Designing a minibinder for a Zobellella nucleotidyltransferase family protein

The chemical problem at this site is that oily and charged groups sit side by side. Phenylalanines and other nonpolar side chains share the surface with aspartates, glutamates and arginines, so a binder has to cover the former without burying the latter unpartnered. The target is a nucleotidyltransferase family protein from Zobellella, possibly just one domain of it, and the binder is a 67-residue design that meets it with two helices. All structures and binding outcomes here are computed, not measured.

Target sequence: MIEWSLSERELVLSLLRRHLPPEIRVSVFGSRTKAGKSRPYSDLDLLLTGPDKIPRALLFQLEEAFEQSTLPYRVDIVDAHRISPSFLAAILEDGTELDWRATA

Starting binder: SERRREERRRRARIARIFRYLRQYKRRKRELRRELRRARGGEDRRAIRNRMYALADDFNRATDALSQ

The two are predicted to dock like this:
Amino acid sequence: MIEWSLSERELVLSLLRRHLPPEIRVSVFGSRTKAGKSRPYSDLDLLLTGPDKIPRALLFQLEEAFEQSTLPYRVDIVDAHRISPSFLAAILEDGTELDWRATA
Amino acid sequence: SERRREERRRRARIARIFRYLRQYKRRKRELRRELRRARGGEDRRAIRNRMYALADDFNRATDALSQ
Repeated sequence: MIEWSLSERELVLSLLRRHLPPEIRVSVFGSRTKAGKSRPYSDLDLLLTGPDKIPRALLFQLEEAFEQSTLPYRVDIVDAHRISPSFLAAILEDGTELDWRATA
Repeated sequence: SERRREERRRRARIARIFRYLRQYKRRKRELRRELRRARGGEDRRAIRNRMYALADDFNRATDALSQ
């Protein structure tokens, strides 16, 4: 269960849909997936997994979109194809997949 | 037992990985603040290049942790 409000969830989903192609999978990890470990302004940590490395420009553009939004906390993005398999495995132990895509 | 020792080593490695991720996030946040304060295009480009370098350093560090 991800610790966020309904309005925060809707904003995050809308920005993901606006900026990401639908084949990218998104998982939330870090403090917001652990009961009692997040604060209202704790970062939202996202793991993005595409068929290959996501272009750096797209990753930075998405982070900037979150930064310019009304979301009250920061969003940090990690690309699964840009970290080692053991680091990825560690992130996935805590992660929760986010169903972010609109109907096809 | 050897199984207990192996599990402790695994947990220590995972903890180190997440500690490094927190450090990377903190450094990235500092650079993003600098980017917002930058007034000229040359200054902004320099800060963005430092963000790319930081991302490259992070990728290399995760490779080292796999060894």

Each round makes one or more substitutions in the template, meaning the best design so far, and is judged against it. Substitutions are always in the binder.

1. With M51I/Y52W, modelled binding moves neither up nor down. Both positions are in helix 2. M51 only grazes target F60, and isoleucine makes no lasting contact. Y52 lies against target R56 and F60, while tryptophan keeps only R56. Elsewhere, binder R32 gains a salt bridge to target E67. The larger ring brings no evident benefit, and the starting design remains the template.

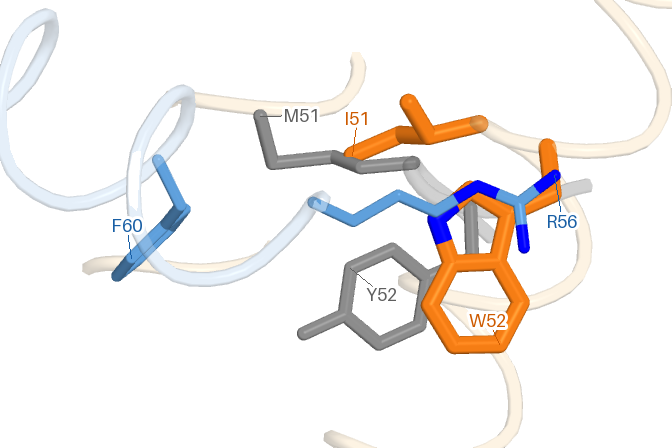
M51I/Y52W near target R56 and F60, with old side chains in gray, new ones in orange and target residues in blue. Here and below, any dashes link polar atoms that lie close in one sampled model; the description keeps to bonds found in a majority of the models.

2. Predicted affinity after L21R stands above that of the template. In helix 1, L21 rests on target F29 and F87. Arginine keeps that packing and adds salt bridges to target D45 and D76. Its shape probably explains the gain, with a hydrocarbon stem for the rings and a charged tip for the acids beside them. Some helix 2 contacts rearrange too. L21R is carried forward.

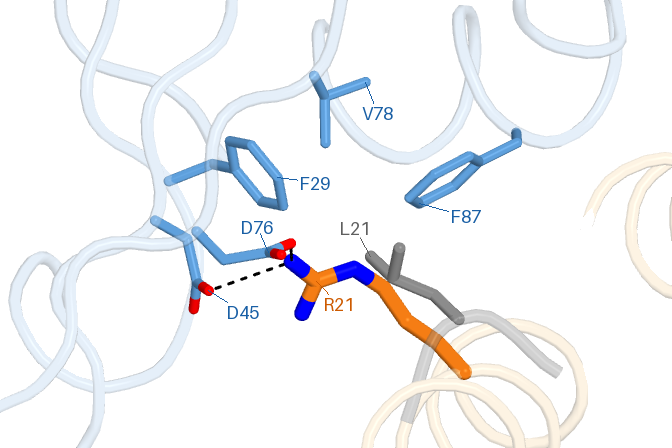
L21R with target F29, D45, D76, V78 and F87.

3. K28L comes out as affinity-neutral in the prediction. The helix 1 lysine forms salt bridges with target E63 and D76, whereas leucine has no stable partner. Binder K25 picks up a bridge to D76, which may compensate. The template keeps K28.

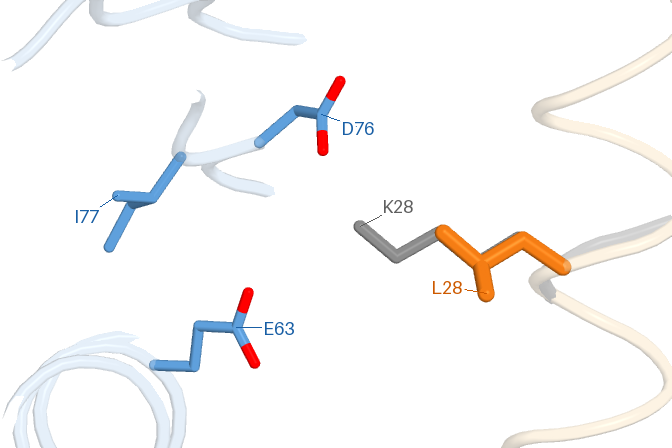
K28L with target E63, D76 and I77.

4. Versus the template, the Y52F variant is predicted to bind about equally well. Removing the hydroxyl leaves the ring on target R56 and lets it touch F60 as well. Neither the hydroxyl nor the added contact seems to count for much, and Y52 stays.

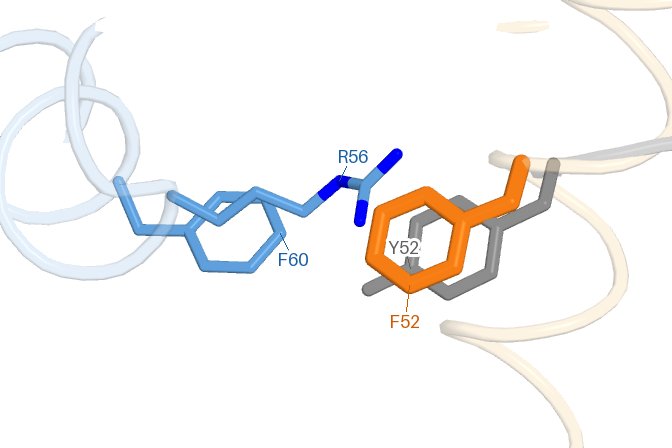
Y52F with target R56 and F60.

5. Introduced into the template, K25H produces a loss in predicted binding. From helix 1, K25 makes salt bridges to target D43 and D45 and packs against D43 and D76. Histidine retains only D76, through packing and a hydrogen bond, and binder K28 also loses its bridge to target E63. A shorter, mostly neutral side chain is probably a poor match for clustered carboxylates. K25 is retained.

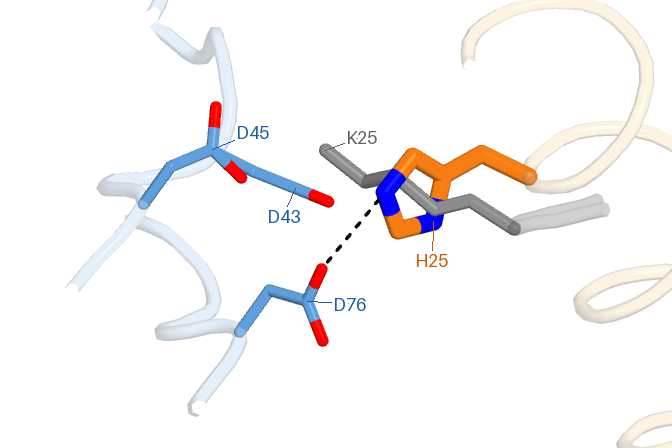
K25H with target D43, D45 and D76.

6. For F58Y, the computed result is worse than for the template. Either ring sits against target F87 from helix 2, so the contacts do not explain the drop. One possibility is that the hydroxyl sheds water without finding a partner. F58 stays.

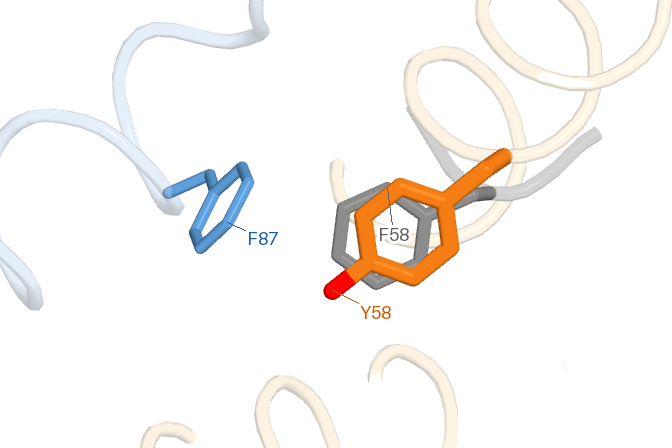
F58Y with target F87.

7. After R36N, the model has binding holding steady. R36, in helix 1, forms a salt bridge with target E67, which the shorter, neutral asparagine hardly reaches. Binder S66 also loses a hydrogen bond to target S86. The bridge appears dispensable, perhaps because water competes well for exposed charges. The template is unchanged.

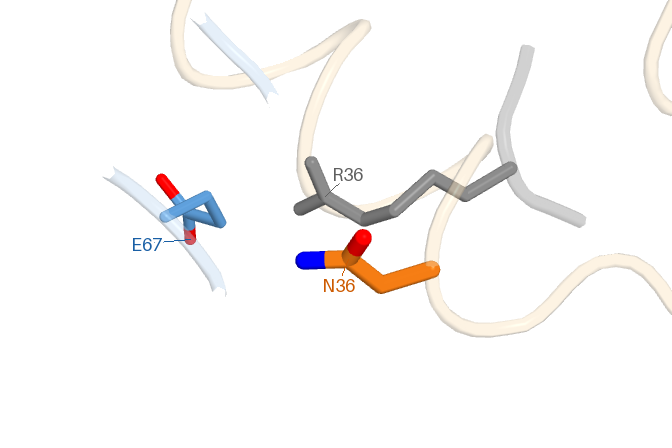
R36N with target E67.

8. R10K leaves expected affinity level with the template's. Lysine preserves the salt bridge from helix 1 to target E93 and also lies against that residue. Either positive side chain seems to serve, and R10 remains.

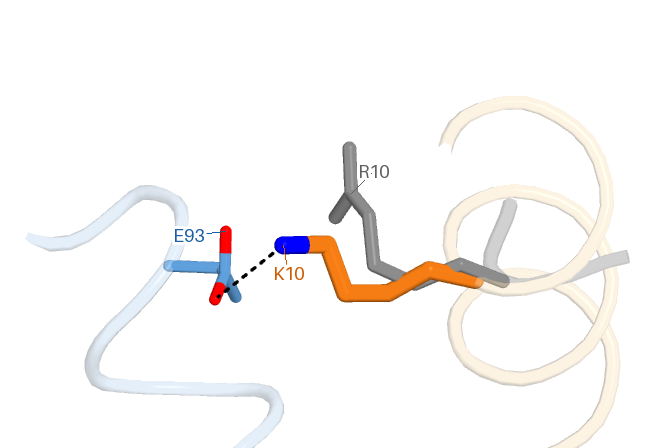
R10K with target E93.

9. The model marks I14M/K28N/N59Q/T62L as affinity-reducing. In the template, I14 touches target A90 and K28 pairs with target E63 and D76. On helix 2, N59 packs against target I83 and hydrogen-bonds to the backbone of R82 and S84, while T62 hydrogen-bonds to S84. The variant cannot be placed reliably on the target, so its contacts are unknown. Leucine cannot replace threonine's hydroxyl, and glutamine may be too long for asparagine's backbone bonds, but no single substitution can be blamed. None is kept.

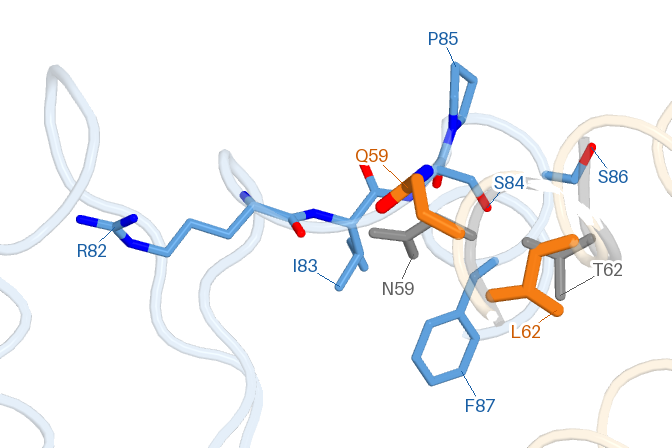
N59Q/T62L near target R82 through F87, with the variant laid onto the earlier design's pose.

10. Next to the template, R26P/K28H/R44A/Y52D is predicted to be the stronger binder. Positions 26 in helix 1 and 44 in helix 2 have no persistent target contact before or after. H28 trades lysine's salt bridges for a hydrogen bond to target E63, and D52 replaces ring packing on target R56 with a salt bridge. Binder F18 gains contact with target I91 and binder R32 with target E63 and E67, although R21 lets go of target F29 and D45. Charge pairing with R56 is a plausible contributor, but the credit belongs to the whole set, which is carried forward.

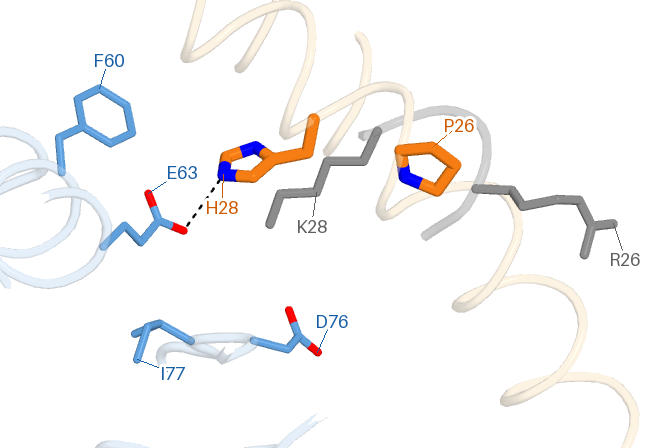
K28H and R26P, shown with target F60, E63, D76 and I77.

11. Adding R36K/D63E produces a gain in computed binding. K36 keeps the bridges that arginine now makes to target E64 and E67. In helix 2, binder D63 hydrogen-bonds to target S86. The longer glutamate keeps that bond, reaches the S86 backbone, and packs against S84 and S86. Binder R21 regains target F29 and D45 while R29 takes over its bridge to D76, and H28 loses its hydrogen bond. Glutamate's reach is a reasonable explanation, though it is not tested alone. Both substitutions enter the template.

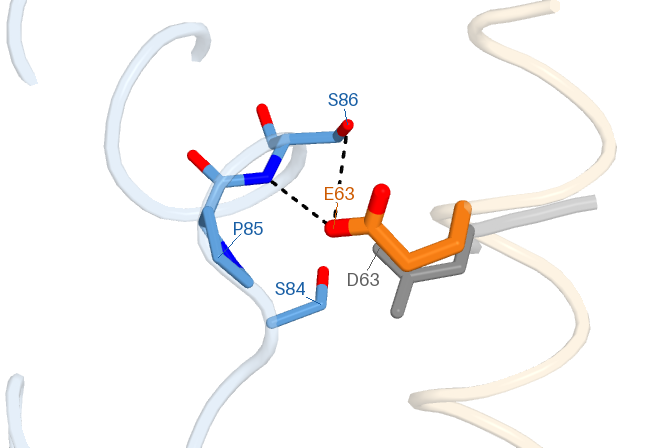
Binder D63E with target S84, P85 and S86.

12. For R21Y, the prediction comes back better than the template. Arginine packs against target F29 and F87 and bridges to D45. Tyrosine keeps both aromatic neighbors, also packs against target V78 and D45, and hydrogen-bonds to D45. This suggests the position needs no positive charge, and that a broad ring with a polar tip fits the boundary between oily and acidic surface better. Y21 is carried forward.

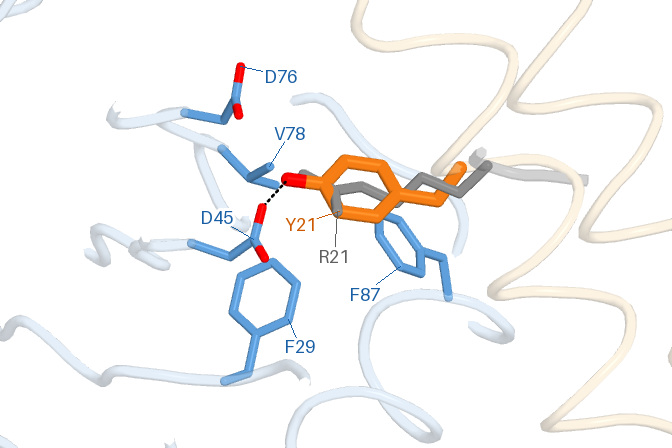
R21Y with target F29, D45, D76, V78 and F87.

13. With Y21L/E63Q, modelled binding moves sharply downward. Leucine still touches target F29 and F87 but gives up V78 and all contact with D45. Binder Q63 loses the charge yet keeps glutamate's hydrogen bonds to target S86. Position 21 is the likelier cause, given rounds 2 and 12, but a cost from E63Q cannot be excluded. The template keeps Y21 and E63.

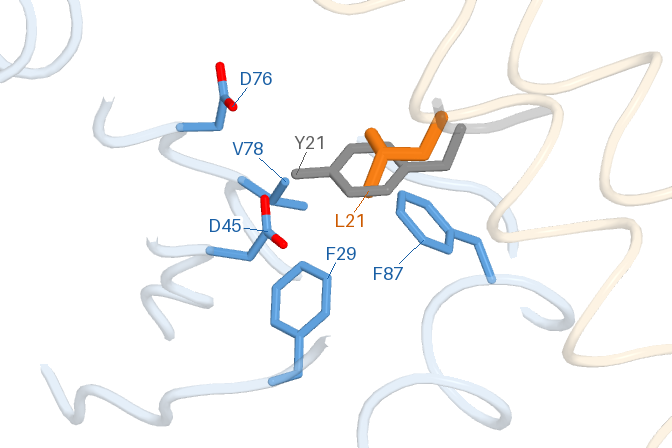
Y21L with target F29, D45, D76, V78 and F87.

14. Predicted affinity after Y21W/K36R/D52Y/E63D stands level with the template's. Tryptophan reproduces tyrosine's contacts, including the hydrogen bond to target D45, and also touches D76. R36 keeps the bridge to target E64. Y52 returns to packing against target R56 in place of a salt bridge, and binder D63 touches target S84 but loses the bonds to S86. Tryptophan looks compatible with the site, though gains and losses could be cancelling. The set is not adopted.

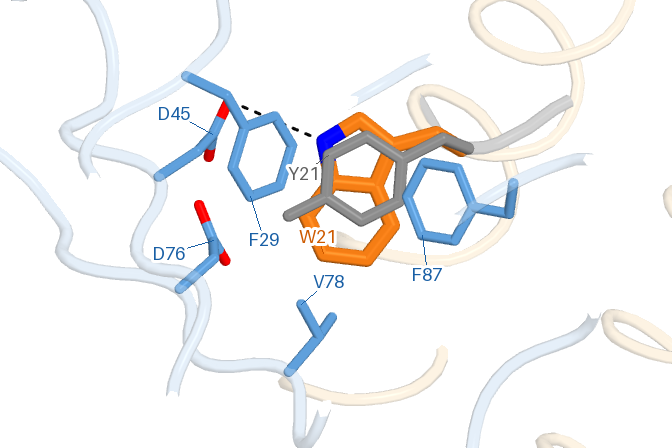
Y21W with target F29, D45, D76, V78 and F87.

15. R29I is classed as affinity-reducing by the model. Binder R29, in helix 1, forms salt bridges with target D43 and D76 while lying against the like-charged target R74. Isoleucine keeps the packing on R74 but loses the bridges, and binder K25 now sits near R74's charge. The attraction to the acids evidently outweighs arginine's repulsion from R74, so R29 stays.

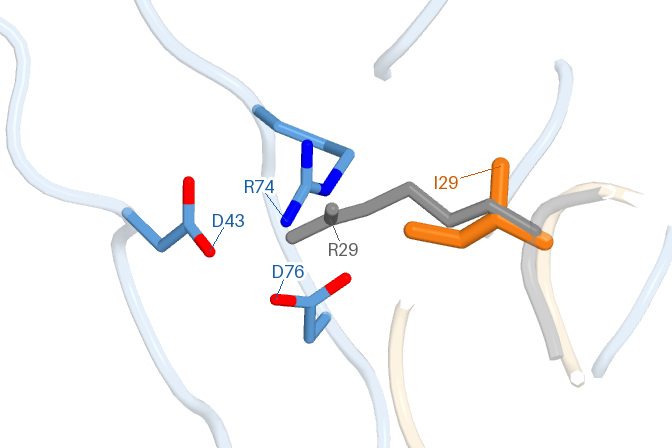
R29I with target D43, R74 and D76.

16. Versus the template, H28Y is expected to be an equally good binder. Tyrosine keeps histidine's hydrogen bond to target E63 and adds packing against it, with no apparent benefit. Together with round 3, this suggests a tolerant position. H28 is retained.

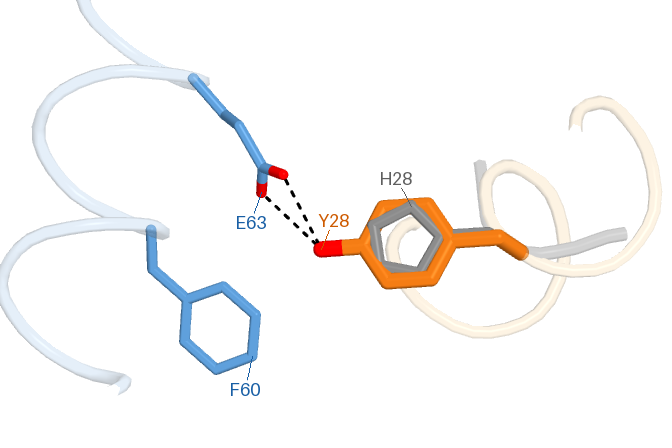
H28Y with target F60 and E63.

The best design overall is the one from round 12. It differs from the start by L21Y/R26P/K28H/R36K/R44A/Y52D/D63E, is predicted to bind far better, and has a confidently modelled interface.

Final binder: SERRREERRRRARIARIFRYYRQYKPRHRELRRELKRARGGEDARAIRNRMDALADDFNRATEALSQ

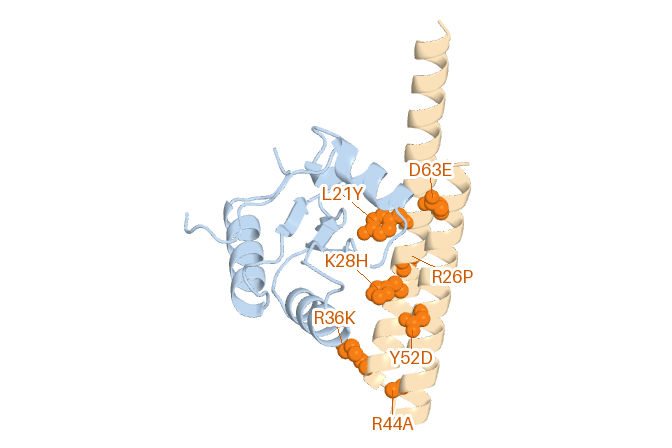
The final complex, with the target in pale blue, the binder in pale orange and side chains that differ from the start as orange spheres.

So what does this target want? The predictions favor a large aromatic with a hydrogen-bond donor at binder position 21, covering target F29, V78 and F87 while reaching D45. Tyrosine beats arginine, which beats leucine, and tryptophan may also serve. Long positive side chains are favored at 25 and 29, facing the target's acidic cluster of D43, D45 and D76. Binder I14, I17, F18 and F58 supply nonpolar packing around target F87, A90 and I91, though only F58 is varied alone.

On helix 2, the best model uses polar side chains at 59, 62, 63 and 66 to hydrogen-bond with target R82, S84 and S86. It also pairs binder D52 with target R56, and binder R32 with target E63, E64 and E67. These preferences are less certain because none is isolated. Positions 28 and 36 look permissive, and position 10 accepts lysine or arginine.

The predictions argue against a small, purely nonpolar residue at 21, histidine at 25, isoleucine at 29, a hydroxyl on the ring at 58, and changing 14, 28, 59 and 62 together as in round 9.